Substitutions in a nanobody against ribosomal protein uL23

The target was large ribosomal subunit protein uL23 from Candidatus Dojkabacteria.

Target sequence: MVLIRPIITEKTLMLADKNNQFTFLVNSNAGKIEIAKAVTEKFNVSVLSVSVANTLGKRVRFGKARIEGQRETAKKAVVTLKKGDKISTFEIK

Starting nanobody, numbered sequentially along the chain: EVQLQASGGGLVQAGGSLRLSCAASRSILSRYLSGWYRQAPGKQRELVASILPGGYTYYPDSVKGRFAISRDNAENTVYLQMNSLKPEDTAVYYCNTFVGRGRNFWGQGTQVTVSS

Co-folded model of the target and the binder:
Amino acid sequence: MVLIRPIITEKTLMLADKNNQFTFLVNSNAGKIEIAKAVTEKFNVSVLSVSVANTLGKRVRFGKARIEGQRETAKKAVVTLKKGDKISTFEIK
Amino acid sequence: EVQLQASGGGLVQAGGSLRLSCAASRSILSRYLSGWYRQAPGKQRELVASILPGGYTYYPDSVKGRFAISRDNAENTVYLQMNSLKPEDTAVYYCNTFVGRGRNFWGQGTQVTVSS
């Protein structure tokens, strides 16, 4: 699974509205090409570029048991679409 | 419906260069992910280059540094520059555009043969 969920905040809605930039939580192992394919497949849109943030930060040990082996499974991706393409989850009504 | 036409293959000596071209019948290359694949006899088809509409490129280690993908949106054409060719690069080369919904459009292949 490449796309985990959209990240919806006041900032990400503004980026979508003004810059055609749509923010997702994605699998930490996903590359830019894989993310672009997944967004194209799911939303039938033209993906111009993908920017990935570093991992969601190295956490101090607050939640996960240390023996599970996976402390981080996700990262942020900002996906830039061609003008005119939209993802309805990010539309302001 | 999209038609892709790959050309530019041929016979070349090891160490030589070739440039492949893939022309699309419609103006789609500025919109969709494009790539080059190759298939040698008895082997699975493998990716050798990808390019996003925004210009990001990807190459597997086997060709990184030797192959370069590029796109000319005005000509509606994707290119593969192949340098420092080796006999192991001998294959039929195909271009492809991924348009979503599990659909890929494939060009006819062009044969590249690298002699030692």

All structures and binding outcomes here were computed rather than measured.

The first trial changed the nanobody's Leu33 to Arg in CDR1 and Gly102 to Pro in CDR3. Leu33 lay against target Ile33 and Lys37, and the Gly102 backbone hydrogen-bonded to target Glu41. Predicted affinity was far lower, and the variant could not be placed reliably. Arginine may have been repelled by Lys37, and proline may have distorted the loop, but the effects were not separated.

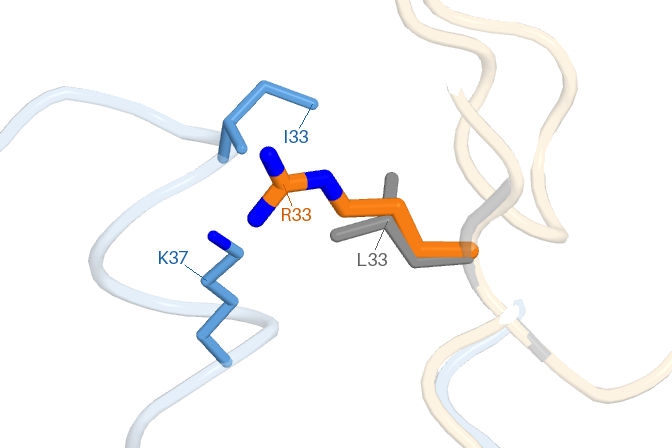
Leu33 to Arg, overlaid on the earlier pose, with the old side chain gray, the new one orange and target Ile33 and Lys37 blue. Here and below, any dashes link polar atoms that lie close in one sampled model; only those that persist from model to model count as bonds in the text.

Trial 2 combined Leu33 to Thr with Phe98 to Tyr. The leucine touched target Ile33 and Lys37, while Phe98 in CDR3 rested on target Lys37 and Thr40. This was a much poorer predicted binder, with no dependable binding geometry. Both substitutions added a hydroxyl to a nonpolar contact, and either could have been responsible.

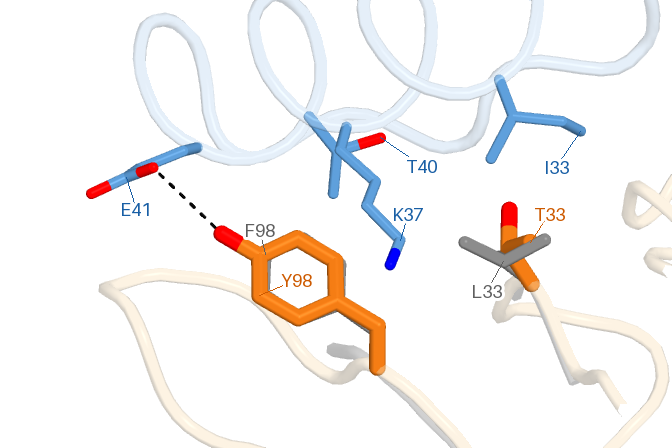
Leu33 to Thr and Phe98 to Tyr, with target Ile33, Lys37, Thr40 and Glu41.

Trial 3 changed Arg101 to Gly in CDR3, where the arginine touched target Asn44 and made a backbone hydrogen bond to target Glu41. Predicted affinity was about the same, so the starting design remained the template for further substitutions. Glycine only grazed Glu41, suggesting that the arginine's contacts added little.

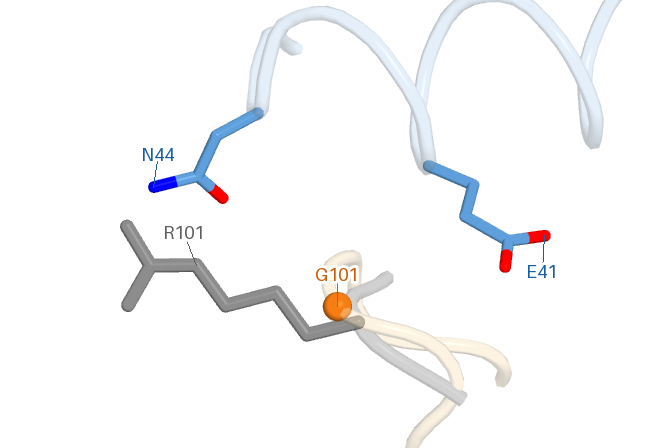
Arg101 to Gly, with target Glu41 and Asn44.

In trial 4, Phe98 to Met replaced the ring lying against target Lys37 and Thr40. The result was a poorer predicted binder whose placement was uncertain. A flat, rigid ring probably covered this stretch of helix better than a flexible chain could.

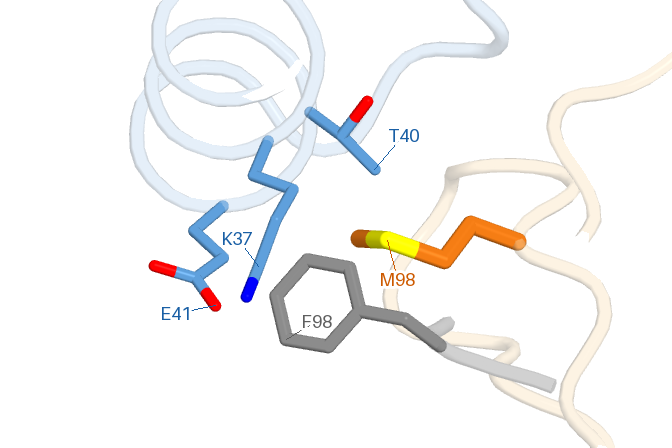
Phe98 to Met, with target Lys37, Thr40 and Glu41.

Trial 5 changed Gly55 to Phe, at a CDR2 position with no consistent target contact. Predicted affinity fell sharply, and no reliable complex emerged. Contacts did not explain this, though the loop may have needed a backbone shape that glycine adopts easily.

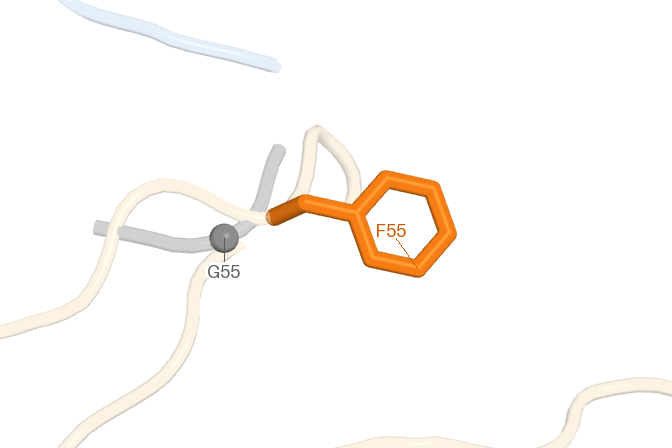
Gly55 to Phe, with no target residue near enough to draw.

Trial 6 paired Arg31 to Leu with Pro53 to Met. Arg31 in CDR1 made a backbone hydrogen bond to target Ser46 and a salt bridge to target Asp85, while sitting near the target's positive Lys82. Pro53 in CDR2 nestled against target Val47 and Leu48. The pair gave a far poorer predicted binder with no clear placement. Losing either the salt bridge or the proline's rigidity could have accounted for it.

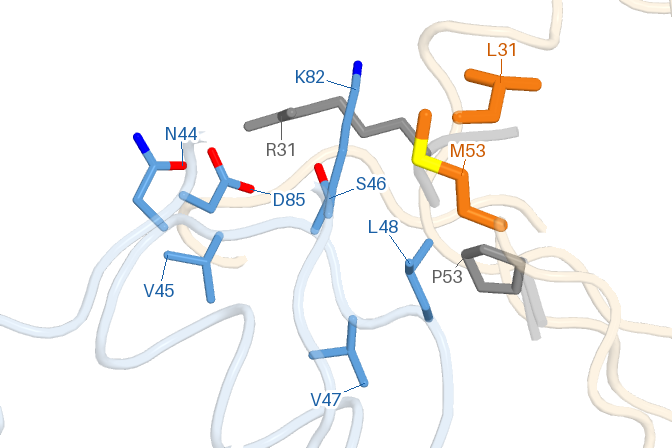
Arg31 to Leu and Pro53 to Met, with target residues including Ser46, Val47, Leu48, Lys82 and Asp85.

Trial 7 changed Gly54 to Tyr in CDR2, where the glycine shared a backbone-to-backbone hydrogen bond with target Leu48. Predicted affinity was higher, and this variant became the template. Tyrosine kept the bond and laid its side chain against target Leu48 and Ser49, while the nanobody's Tyr32 gained contact with target Ser46. The likely benefit was extra packing around an existing hydrogen bond to the target's strand.

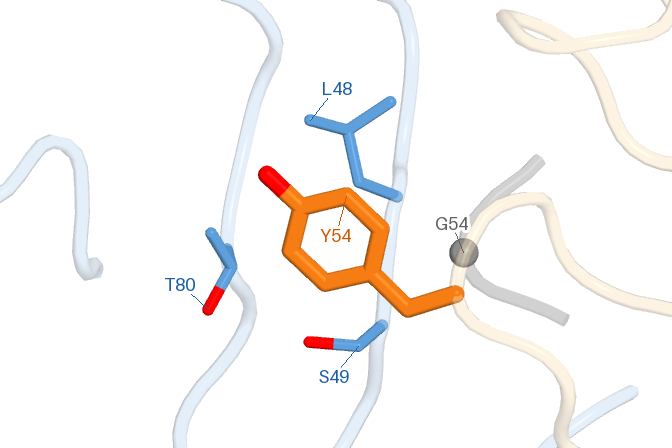
Gly54 to Tyr, with target Leu48, Ser49 and Thr80.

In trial 8, Arg101 to Pro replaced a residue that touched target Asn44. Predicted affinity was much lower, and the binding mode was unresolved. Since glycine had been tolerated here earlier, proline's restricted backbone and missing amide hydrogen were likelier causes than loss of the arginine.

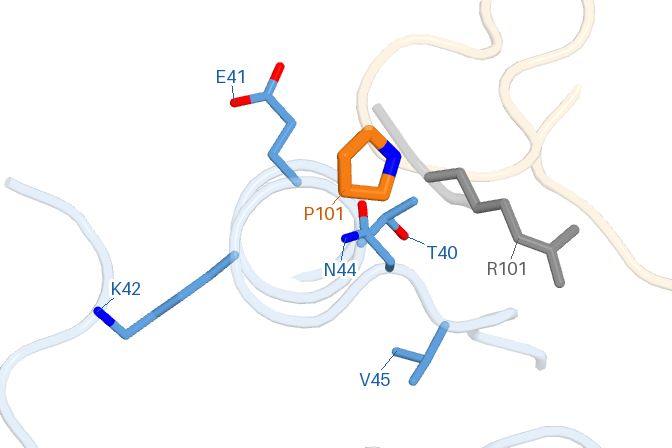
Arg101 to Pro, overlaid on the earlier pose, with target residues including Glu41 and Asn44.

Trial 9 combined Pro53 to Thr with Gly102 to Lys. Pro53 met target Val47 and Leu48, whereas Gly102 had no persistent contact in this template. The variant was a much poorer predicted binder and could not be positioned with confidence. Loss of the proline was a plausible cause, although the lysine may have contributed.

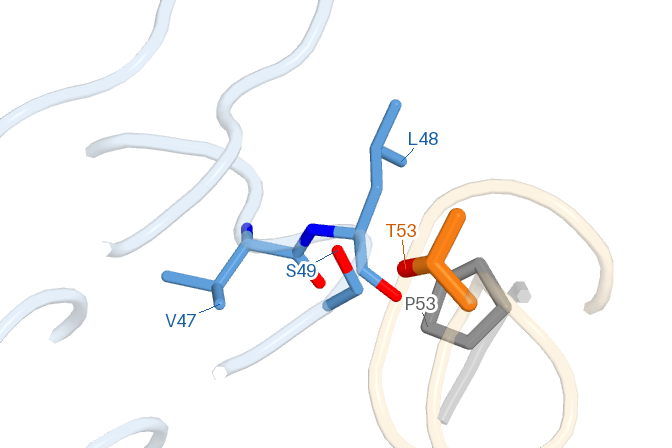
Pro53 to Thr, overlaid on the earlier pose, with target Val47, Leu48 and Ser49.

Trial 10 changed only Pro53 to Ala, removing the ring beside target Val47 and Leu48. Predicted affinity dropped steeply, leaving no trustworthy model of the complex. Replacing this proline was therefore damaging by itself. Its ring probably both fitted the surface and shaped CDR2, consistent with the methionine and threonine variants.

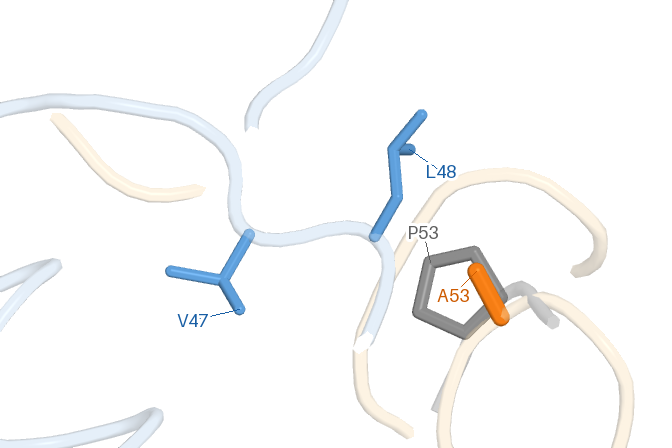
Pro53 to Ala, with target Val47 and Leu48.

Trial 11 changed Gly100 to Arg in CDR3, where the glycine only brushed target Thr40. This was a better predicted binder and became the template, retaining Tyr54. The arginine hydrogen-bonded to the backbone of target Asn44 and formed a salt bridge with target Asp85. Its length apparently brought a positive charge to partners that glycine could not reach.

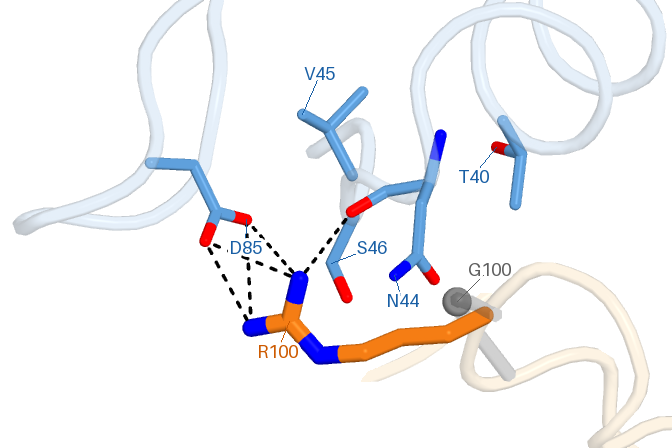
Gly100 to Arg, with target residues including Thr40, Asn44 and Asp85.

In trial 12, Leu52 to Ile altered a CDR2 side chain resting against target Ile33. Predicted affinity was far lower, with no reliable placement. The two residues are similar in size and hydrophobicity, so branching closer to the backbone probably spoiled the fit.

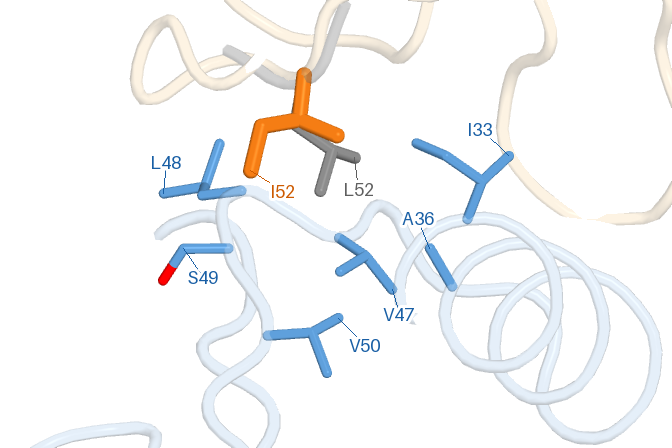
Leu52 to Ile, overlaid on the earlier pose, with target residues including Ile33, Ala36 and Val50.

Trial 13 changed Leu52 to Gly, removing that same side chain from beside target Ile33. A much poorer predicted binder resulted, and its orientation was uncertain. Together with the isoleucine result, this suggested that the site needed both leucine's bulk and its shape.

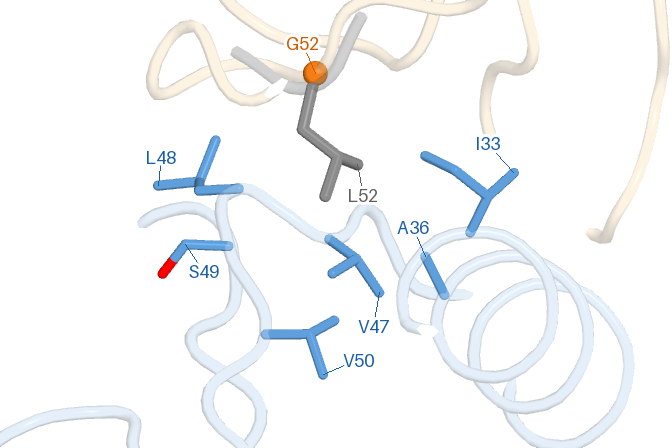
Leu52 to Gly, overlaid on the earlier pose, with target residues including Ile33, Ala36 and Val50.

Trial 14 paired Arg31 to Glu with Tyr54 to Leu. In this template, Arg31 sat near target Lys82 without its earlier salt bridge, and Tyr54 contacted target Leu48 and Ser49. Predicted affinity rose, and both substitutions entered the template. Glu31 formed a salt bridge with Lys82 and a backbone hydrogen bond to target Ser46, while Leu54 preserved the tyrosine's packing and backbone bond. Hydrogen bonds from nanobody Tyr37 to target Lys37 and from nanobody Arg101 to target Asn44 were lost. Turning repulsion into attraction was a plausible explanation, but neither substitution was tested alone.

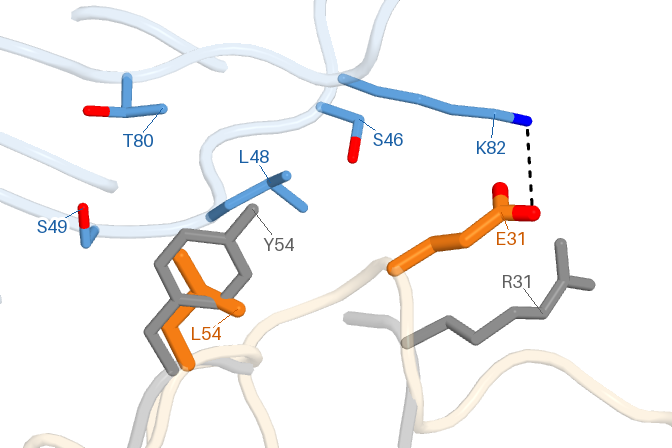
Arg31 to Glu and Tyr54 to Leu, with target Ser46, Leu48, Ser49, Thr80 and Lys82.

Trial 15 changed Tyr56 to Asp in CDR2, where the ring lay across target Lys32 and Ile33. Predicted affinity was much lower. Aspartate did form a salt bridge with Lys32, and the nanobody gained contacts elsewhere with target Lys37, Glu41 and Ser49. However, the ring's packing disappeared, as did the contact between nanobody Pro53 and target Val47. An exposed charge pair probably could not repay the lost nonpolar coverage.

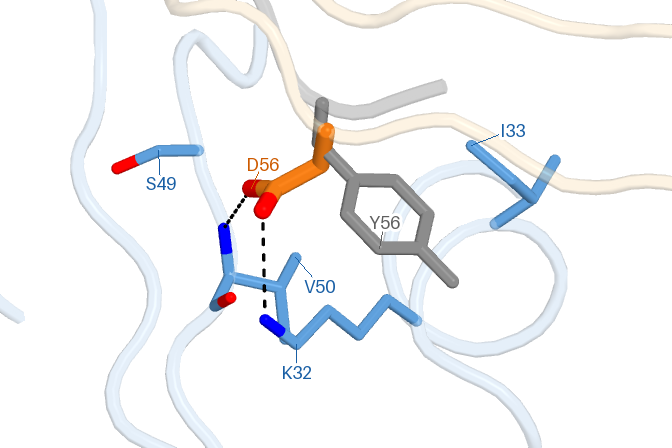
Tyr56 to Asp, with target Lys32, Ile33, Ser49 and Val50.

In trial 16, Tyr58 to Leu replaced another CDR2 ring touching target Ile33. Predicted affinity was essentially unchanged, and the template kept its tyrosine. Leucine made the same contact, suggesting that nonpolar surface mattered more here than aromaticity.

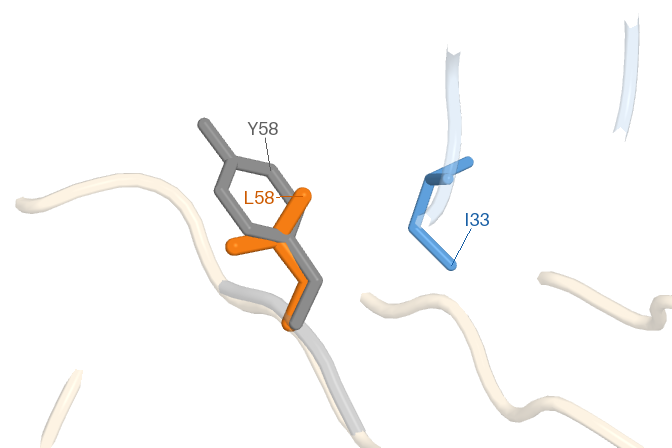
Tyr58 to Leu, with target Ile33.

Trial 17 combined Glu31 to Ser with Phe98 to Glu. Glu31 engaged target Ser46 and Lys82, and Phe98 covered target Lys37 and Thr40. This made a far poorer predicted binder. Ser31 kept the backbone bond to Ser46 but offered Lys82 a hydrogen bond in place of the salt bridge. Glu98 touched Lys37 without forming a salt bridge and lost Thr40. Both changes may have cost something, and their shares could not be separated.

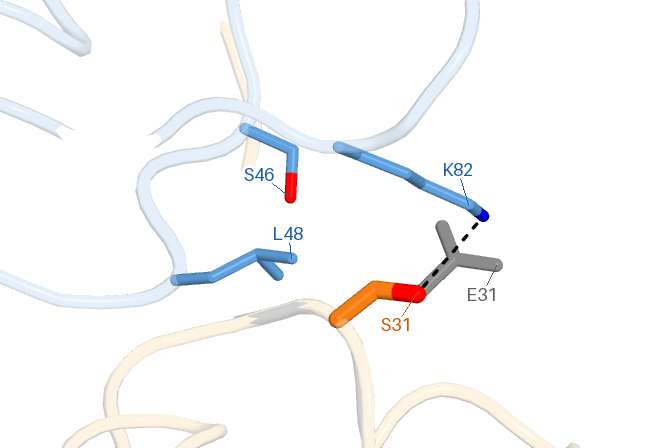
Glu31 to Ser, with target Ser46, Leu48 and Lys82.

Trial 18 changed Leu33 to Ser, shortening the side chain that met target Ile33 and Lys37. Predicted affinity fell a long way, and no convincing complex was found. A need for hydrophobic bulk here would explain this and would also fit the arginine and threonine variants.

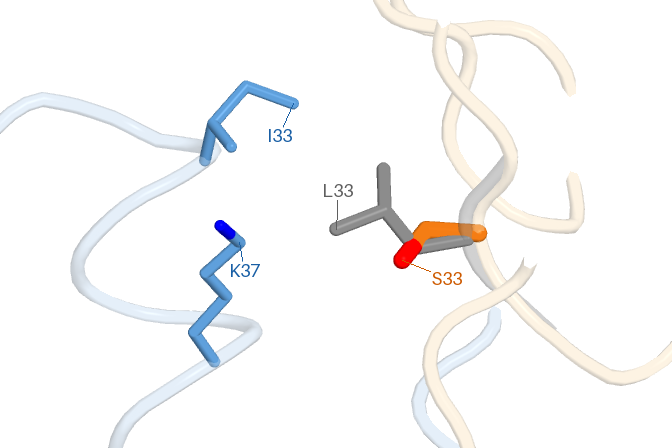
Leu33 to Ser, overlaid on the earlier pose, with target Ile33 and Lys37.

The best design overall came from trial 14 and was a far better predicted binder than the start, with a confidently modelled interface. It carried Arg31 to Glu, Gly54 to Leu and Gly100 to Arg.

Final sequence: EVQLQASGGGLVQAGGSLRLSCAASRSILSEYLSGWYRQAPGKQRELVASILPLGYTYYPDSVKGRFAISRDNAENTVYLQMNSLKPEDTAVYYCNTFVRRGRNFWGQGTQVTVSS

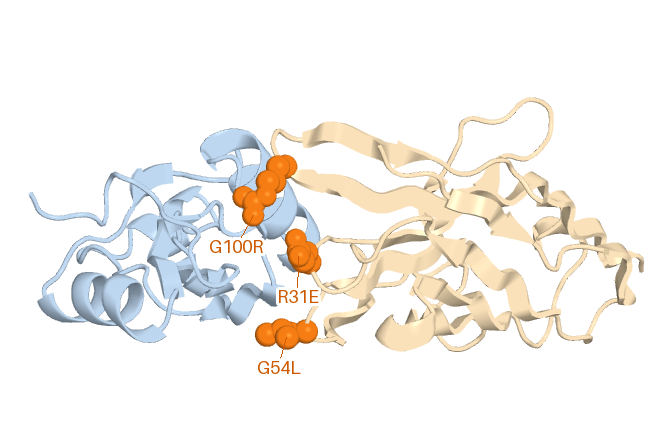
The final complex, with the target pale blue, the nanobody pale orange and side chains that differ from the start as orange spheres.

Against this target, the predictions favored nonpolar coverage of the helix bearing Lys32, Ile33, Lys37 and Thr40. The nanobody supplied it with leucines at 33 and 52 and aromatic rings at 56 and 98, while position 58 accepted tyrosine or leucine. Beside target Val47, Leu48 and Ser49, they favored proline at nanobody position 53, a sizeable side chain such as leucine or tyrosine at 54 with its backbone hydrogen bond intact, and glycine at 55. The preferred charges were complementary, with nanobody Arg100 reaching target Asp85 and, on less direct evidence, nanobody Glu31 meeting target Lys82. The side chain at nanobody position 101 appeared dispensable. The predictions argued against polar replacements for Leu33, Tyr56 or Phe98, reshaping Leu52, and likely disturbances to the loops, such as removing Pro53, adding bulk at 55 or placing proline at 101.